# Designing a minibinder for a tail fiber assembly protein

Target, tail fiber assembly protein: MTKHKVFRNFTMYHPEVTEENENIVNAGAIFLKDEEGRDWYNLAKEFAIKYEGATFLQVDKNGVVIAAHTDPTMFHPVGCDMVVTYDPPFNIFETVGEWLFDGKEFTLNAPMMKEIARERKEQALSIASTKVSVLRDTVDSGNATDEEKELFAKWRDYRIAVNRLDINLGSAMVVPPMPE

Starting minibinder: MSKVKIYKDDDGYLVAELGDKKVYAEPVGRYYRIRIDDDPWLYLDKPSPGYGFEDNEDELAKFLAEFVKSAKRYQ

Predicted starting complex, target first:
Amino acid sequence: MTKHKVFRNFTMYHPEVTEENENIVNAGAIFLKDEEGRDWYNLAKEFAIKYEGATFLQVDKNGVVIAAHTDPTMFHPVGCDMVVTYDPPFNIFETVGEWLFDGKEFTLNAPMMKEIARERKEQALSIASTKVSVLRDTVDSGNATDEEKELFAKWRDYRIAVNRLDINLGSAMVVPPMPE
Amino acid sequence: MSKVKIYKDDDGYLVAELGDKKVYAEPVGRYYRIRIDDDPWLYLDKPSPGYGFEDNEDELAKFLAEFVKSAKRYQ
Repeated sequence: MTKHKVFRNFTMYHPEVTEENENIVNAGAIFLKDEEGRDWYNLAKEFAIKYEGATFLQVDKNGVVIAAHTDPTMFHPVGCDMVVTYDPPFNIFETVGEWLFDGKEFTLNAPMMKEIARERKEQALSIASTKVSVLRDTVDSGNATDEEKELFAKWRDYRIAVNRLDINLGSAMVVPPMPE
Repeated sequence: MSKVKIYKDDDGYLVAELGDKKVYAEPVGRYYRIRIDDDPWLYLDKPSPGYGFEDNEDELAKFLAEFVKSAKRYQ
């Protein structure tokens, strides 16, 4: 039993104009066909009937899962593959972009997960540095309240914790909550 | 005699209705997409708001009113 059915490399094309399609051709519809010449609009209708309960995935040319939906009519897979499966990656609707597909199996996109983690860490450090800088000026003025001094210490400690985060953990990296 | 009705539905789609046919429309990025009844969404290479039309809701409504007259399910 094939776990995943794959329809590869949808590209734009100009269909032969027929009485059945002239209205949408004249409307300017963008037609796509896969590498076997199968029209996307026809496939989407077939998918809706044939694969009730399946998950449909759009996979880009690098193997990254970039879209997921249970309704096949929602896709426009230009330059991508379409995958039909009853066994999608864990929590796929919240983890789009985190999976690679090699035509047979899904694996975690470790380089992308590391890059996302790096961006999260850098953003948190930037915010913390701004907060620490402003609060230090307030404390150094000699006019800081006890609350402002306490908040300065909290933001300084937060920045230290954020700086120690390991981006190699990817999605397992937990950015601490910001001080209130 | 049936007339084309143009309205916004509860989901916010612009709808052209003629008899038992409905054509739905919305902008998606640089495209408009339309749907004839429950057929797959058709992405049109027509400029959406901010890509060439300054006021395109009236233009889209006129387009849909003409389109629904000849629309048929994609086969």

All structures and binding outcomes here come from computer prediction, not from measurement.

## Trial 1

Problem: Binder P40 sits in a loop, nestled against target A44, K45 and T73. What does P40→I do?

Solution: Predicted binding is weaker, and the variant cannot be placed reliably on the target. Isoleucine is also nonpolar, but proline's compact ring restrains the backbone and may hold this loop in a shape that fits. The starting design remains the reference.

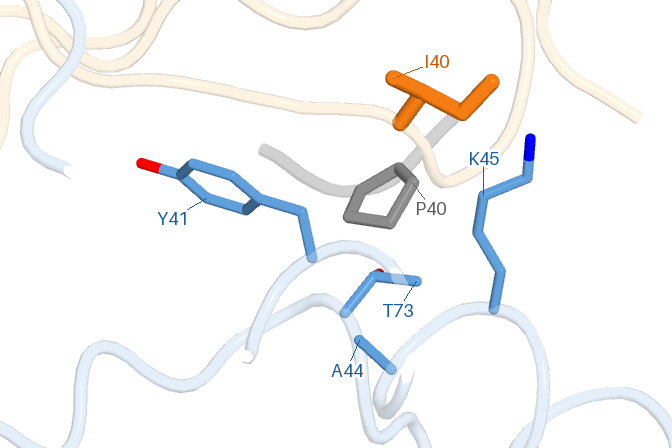
P40→I laid onto the earlier pose near target Y41, A44, K45 and T73, with the old side chain gray, the new one orange and target residues blue. These views use one predicted model apiece and draw its polar contacts as dashes; some don't hold up in repeat predictions, and the text doesn't count them.

## Trial 2

Problem: L44, on the binder's fifth strand, rests against target A27 and A29. How does its isomer fare in L44→I?

Solution: The substitution is predicted to improve binding, and this design becomes the reference. I44 contacts target A27 and G28. Binder Y31 gains target H76, although binder D45 loses its backbone hydrogen bond to target G28 and binder F67 loses target N23. Isoleucine branches close to the backbone, which may suit both the strand and these small target residues.

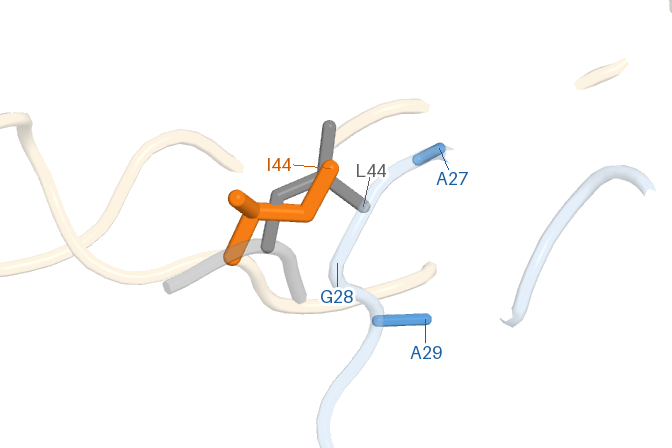
L44→I beside target A27, G28 and A29.

## Trial 3

Problem: Binder P40 touches target A44, K45 and T73, while K72, in the binder's helix, hydrogen-bonds with target E19 and N23. What follows from P40→E + K72→H?

Solution: This variant is expected to be a weaker binder. E40 keeps only target K45, and H72 makes no lasting contact. Binder R35 and W41 lose their hydrogen bonds to target T73, though binder Y43 gains one. Losing proline may again disturb the loop, but the two effects cannot be separated.

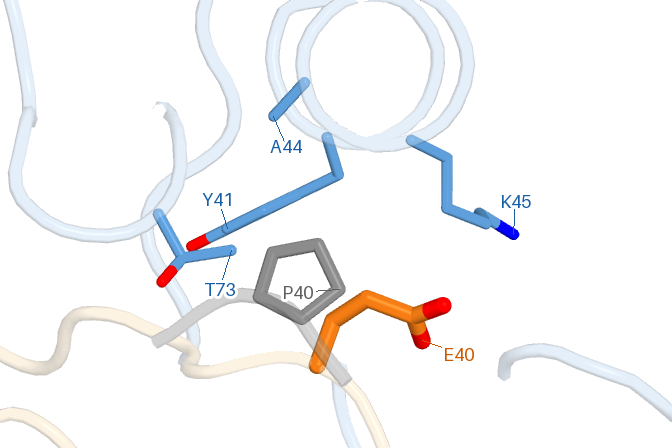
P40→E with target Y41, A44, K45 and T73.

## Trial 4

Problem: Binder Y31 contacts target I30 and H76, and binder R33 grazes target M74. Binder W41 lies against target M74 and bonds through its backbone to T73, while binder I44 covers target A27 and G28. What about Y31→W + R33→Y + W41→K + I44→T?

Solution: Predicted binding is much weaker, with no dependable bound arrangement. Making positions 41 and 44 more polar plausibly removes useful nonpolar contact, but no single substitution can be blamed.

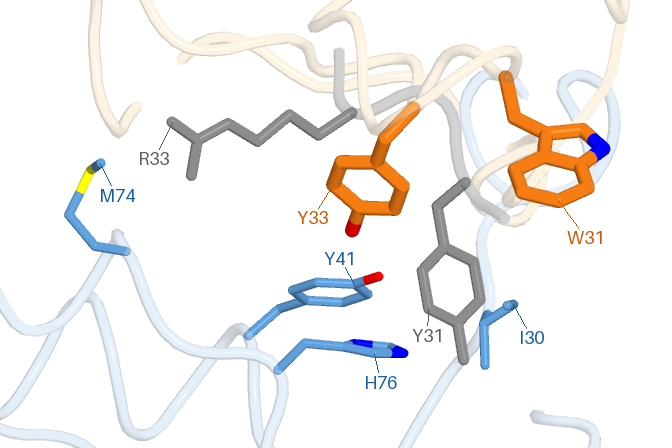
Y31→W and R33→Y laid onto the earlier pose, with target I30, Y41, M74 and H76.

## Trial 5

Problem: Binder D45, on the fifth strand, only brushes target I30. Does reversing its charge with D45→K matter?

Solution: Predicted binding is essentially unchanged, so the reference stays. The lysine also just brushes target I30, while binder Y31 and Y74 lose contact with target H76 and N21, respectively. Neither charge has an evident partner, which probably explains the tolerance.

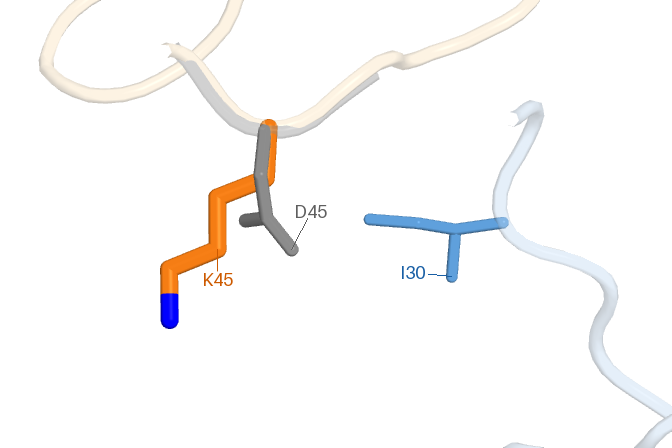
D45→K next to target I30.

## Trial 6

Problem: F67, in the binder's helix, leans on target A27. What happens with the smaller aromatic ring of F67→H?

Solution: The change is predicted to impair binding severely, and no trustworthy complex emerges. Histidine is more polar and probably covers the alanine's methyl group less well. It may also weaken packing within the binder.

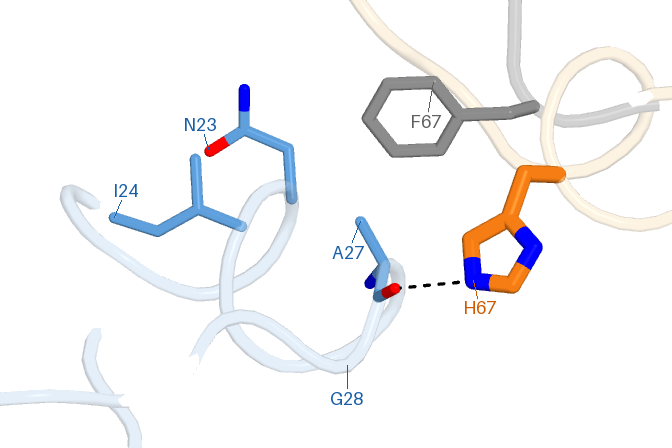
F67→H with target N23, I24, A27 and G28.

## Trial 7

Problem: R35, on the binder's fourth strand, hydrogen-bonds to target T73. What is the effect of R35→E?

Solution: The variant is expected to be a weaker binder, and its position on the target is uncertain. Glutamate is shorter and accepts hydrogen bonds where arginine donates them, so it probably cannot reproduce this link.

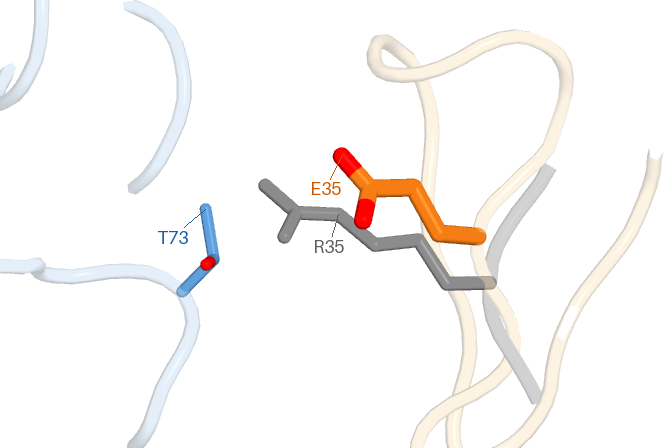
R35→E near target T73.

## Trial 8

Problem: Y74, in the binder's helix, touches target N21, I24, Y41 and K45, and hydrogen-bonds with N42 and K45. How does Y74→K fare?

Solution: Predicted binding is stronger, making this the new reference. K74 has no persistent target contact, and binder K72 loses a hydrogen bond to target N23. However, binder D39 now hydrogen-bonds to target Y41 and lies against K45, and binder F67 reaches target I24. Removing the bulky ring may let these other residues settle closer.

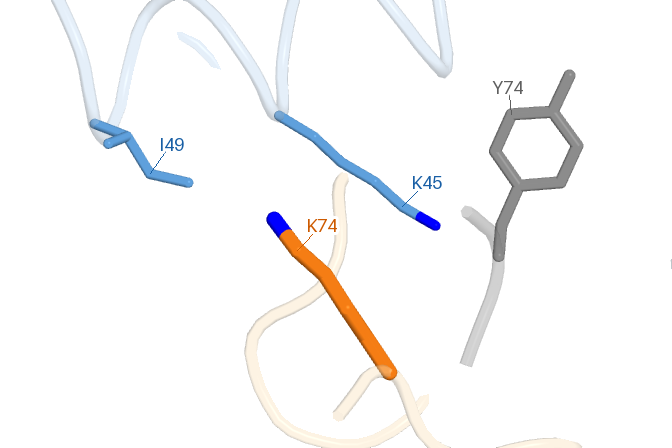
Y74→K, with the old binder laid onto the new pose, near target K45 and I49.

## Trial 9

Problem: Binder loop residue D39 hydrogen-bonds to target Y41 and rests against target K45. What does the extra methylene of D39→E do?

Solution: It is predicted to impair binding. E39 forms a salt bridge with target K45 but lacks the bond to Y41. The shorter aspartate seems better placed to engage both, so charge alone appears insufficient.

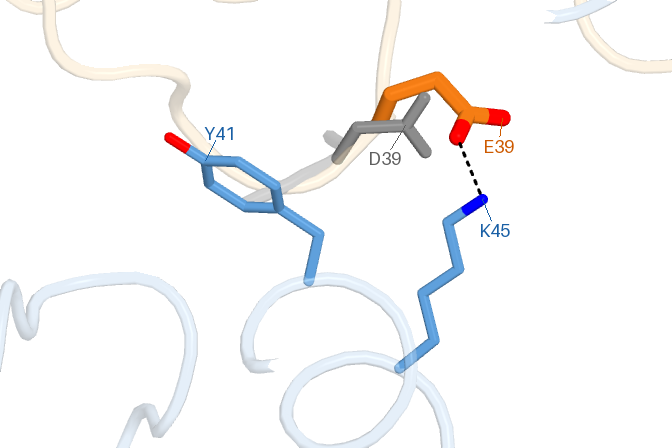
D39→E with target Y41 and K45.

## Trial 10

Problem: I36, on the binder's fourth strand, has only marginal contact with target N23 and I24. What comes of I36→R?

Solution: Predicted binding is far weaker, and the variant finds no convincing placement. Such light contacts do not explain the loss. A long, charged side chain may disrupt the binder's own packing or crowd the interface.

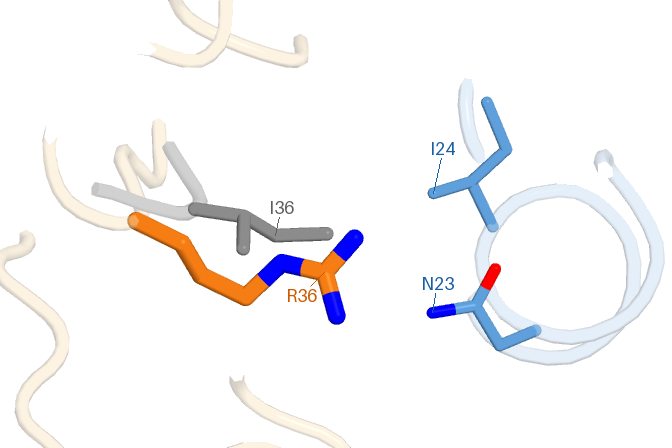
I36→R near target N23 and I24.

## Trial 11

Problem: L42, on the binder's fifth strand, fits against target I24, A29 and Y41. How does L42→I compare?

Solution: This is expected to be a much weaker binder. I42 touches the same three residues, but binder R35 loses its bond to target T73, and binder D39 loses target Y41 and K45. New contacts from binder R33, W41 and Y43 evidently do not compensate. Leucine's particular shape may set how the neighboring loop meets the target.

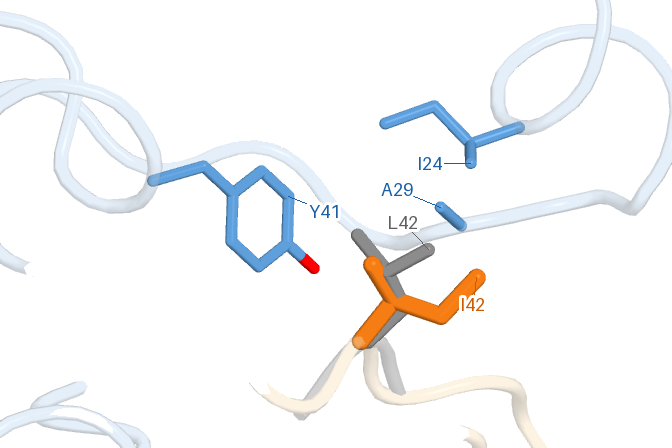
L42→I among target I24, A29 and Y41.

## Trial 12

Problem: Y31, on the binder's fourth strand, lies against target I30 and H76. What does Y31→R change?

Solution: Predicted binding stays about level, and the reference is kept. R31 only skims target I30, but binder I44 gains target A29, and binder D45 contacts target I30 and forms a backbone hydrogen bond with G28. These gains may offset the loss of the ring.

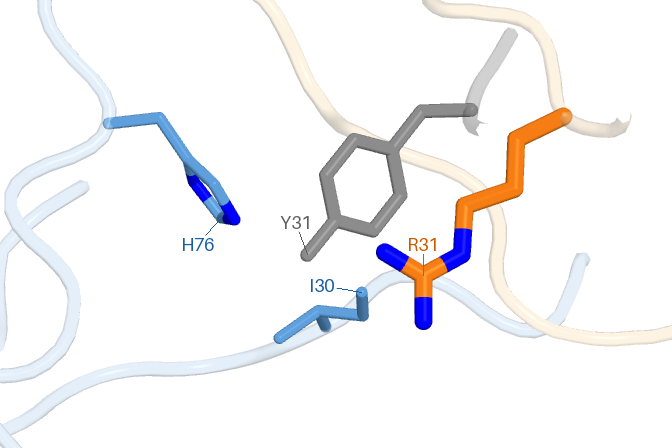
Y31→R with target I30 and H76.

## Trial 13

Problem: Binder Y31 touches target I30 and H76, and binder W41 engages target T73 and M74. Binder L42 meets target I24, A29 and Y41, and helix residue F63 rests on target A27. What results from Y31→L + W41→M + L42→Y + F63→W?

Solution: The set is predicted to impair binding greatly. L31 and M41 make only faint contacts, Y42 loses target A29, and W63 keeps target A27. Binder R35 and D39 lose their hydrogen bonds, as they do with L42→I. That makes position 42 a suspect, although any of the four could contribute.

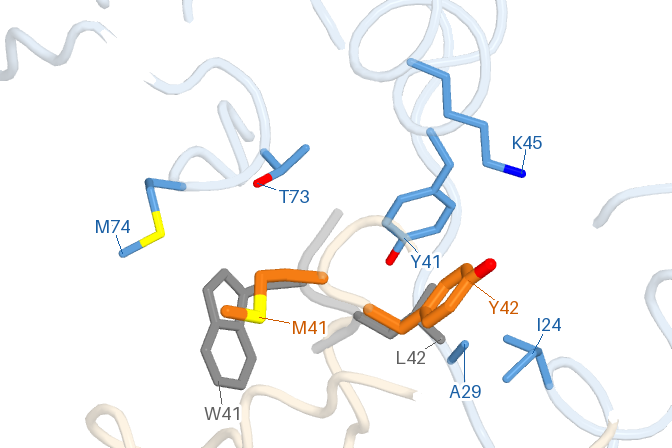
L42→Y and W41→M with target I24, A29, Y41, K45, T73 and M74.

## Trial 14

Problem: Binder Y43 pairs its backbone with target I30 and touches H76, while binder I44 contacts target A27 and G28. How does Y43→H + I44→F perform?

Solution: Predicted binding is weaker. H43 keeps the backbone pairing and adds a hydrogen bond to target H76, and F44 adds target A29. Binder Y31, however, loses both its contacts. The larger residue at 44 may shift the fit, but its effect is not isolated.

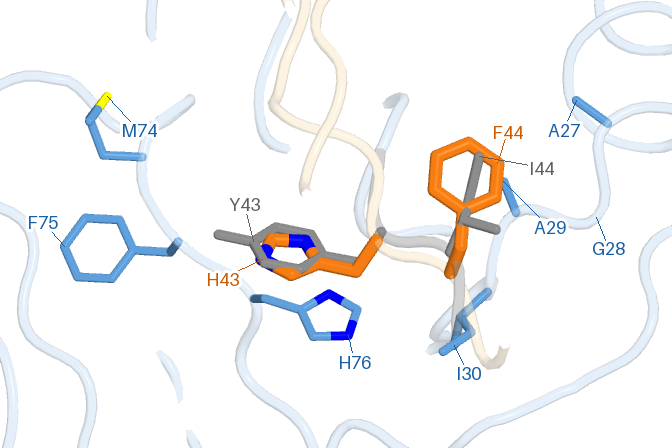
Y43→H and I44→F with target A27, G28, A29, I30, M74, F75 and H76.

## Trial 15

Problem: Binder P40 now sits against target Y41, A44, K45 and T73, while binder K72 grazes target E19, E20 and N23. What does P40→L + K72→Y do?

Solution: The variant is expected to be a far weaker binder. Neither new residue keeps a stable target contact. Binder D39 loses its partners, and binder W41 trades its backbone bond with target T73 for contact with Y41 and A44. A rearranged loop would fit the other proline replacements, though Y72 may share the blame.

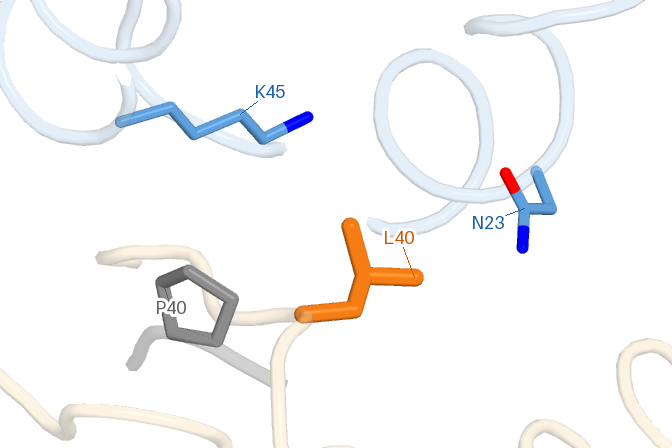
P40→L, with the old binder laid onto the new pose, and target N23 and K45.

## Trial 16

Problem: In the binder's helix, S70 makes a backbone hydrogen bond with target N23, and K72 lightly touches target E19, E20 and N23. What about S70→Y + K72→L?

Solution: The pair is predicted to impair binding. Y70 only brushes target N23, without the bond, and L72 has no consistent contact. Tyrosine may be too bulky here, or removing a positive charge near the target's glutamates may be costly.

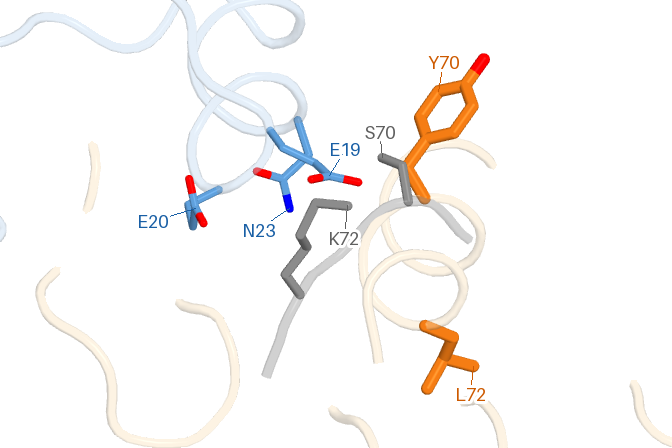
S70→Y and K72→L near target E19, E20 and N23.

## Trial 17

Problem: Binder S70 has its backbone bond to target N23, which neighboring binder A71 just grazes. What follows from S70→A + A71→V?

Solution: Predicted binding is stronger, and this design takes over as the reference. A70 preserves the bond, and V71 still only grazes target N23. Binder F67 regains target N23, and binder K74 forms a salt bridge with target E22. The pair may seat the helix better, though neither substitution can be credited alone.

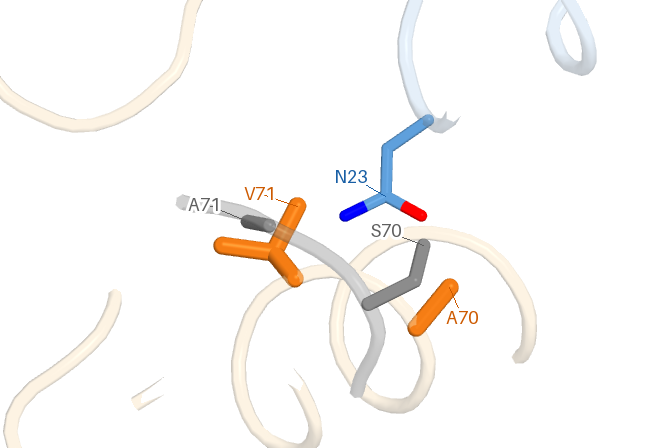
S70→A and A71→V beside target N23.

## Trial 18

Problem: Binder R33 has slight contact with target M74. Binder strand residues P27 and Y32 and loop residue G52 have no lasting target contact. What is the effect of P27→I + Y32→W + R33→K + G52→N?

Solution: The result is expected to be a stronger binder and becomes the reference. None of the new residues holds a contact with the target, so contacts do not explain the gain. The group may stabilize the binder's fold, for example because isoleucine suits a strand better than proline.

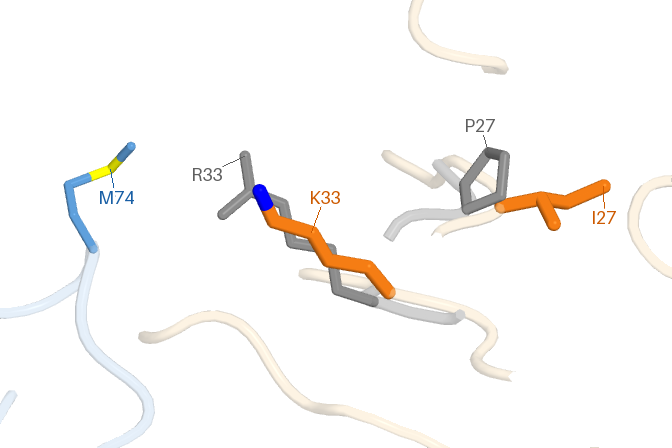
R33→K and P27→I, shown with target M74.

## The resulting design

The best design overall carries P27→I + Y32→W + R33→K + L44→I + G52→N + S70→A + A71→V + Y74→K. Its interface is modelled with confidence, and its predicted binding is far stronger than that of the starting design.

Final sequence: MSKVKIYKDDDGYLVAELGDKKVYAEIVGRYWKIRIDDDPWLYIDKPSPGYNFEDNEDELAKFLAEFVKAVKRKQ

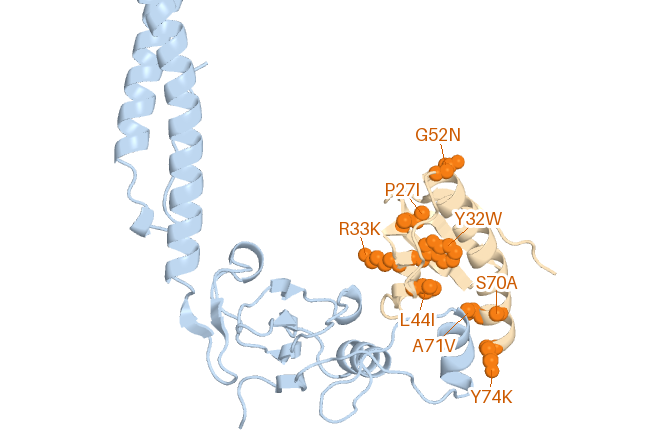
The whole final complex, with the target pale blue, the binder pale orange and side chains that differ from the start as orange spheres.

## What the predictions favor

Binder residues 39 to 44 carry much of the interface. The predictions favor a short acid at 39 for target Y41 and K45, proline at 40, leucine at 42 against target I24, A29 and Y41, and isoleucine at 44 over target A27 and G28. Binder W41 and Y43 add backbone bonds to target T73 and I30 and ring contacts with M74 and H76, though neither is tested alone. Arginine at 35 provides another link to target T73.

In the binder's helix, the favored design has phenylalanines at 63 and 67 over target A27, alanine and valine at 70 and 71 near target N23, and lysine at 74 within reach of target E22. Binder positions 31 and 45 each tolerate a positive side chain.

The predictions argue against replacing binder P40 or L42, lengthening D39, reversing the charge at 35, and putting arginine at 36 or histidine at 67. Even an isomer can help at one position and hurt at another, so predicted binding here seems to depend more on precise fit than on how many target residues a side chain touches.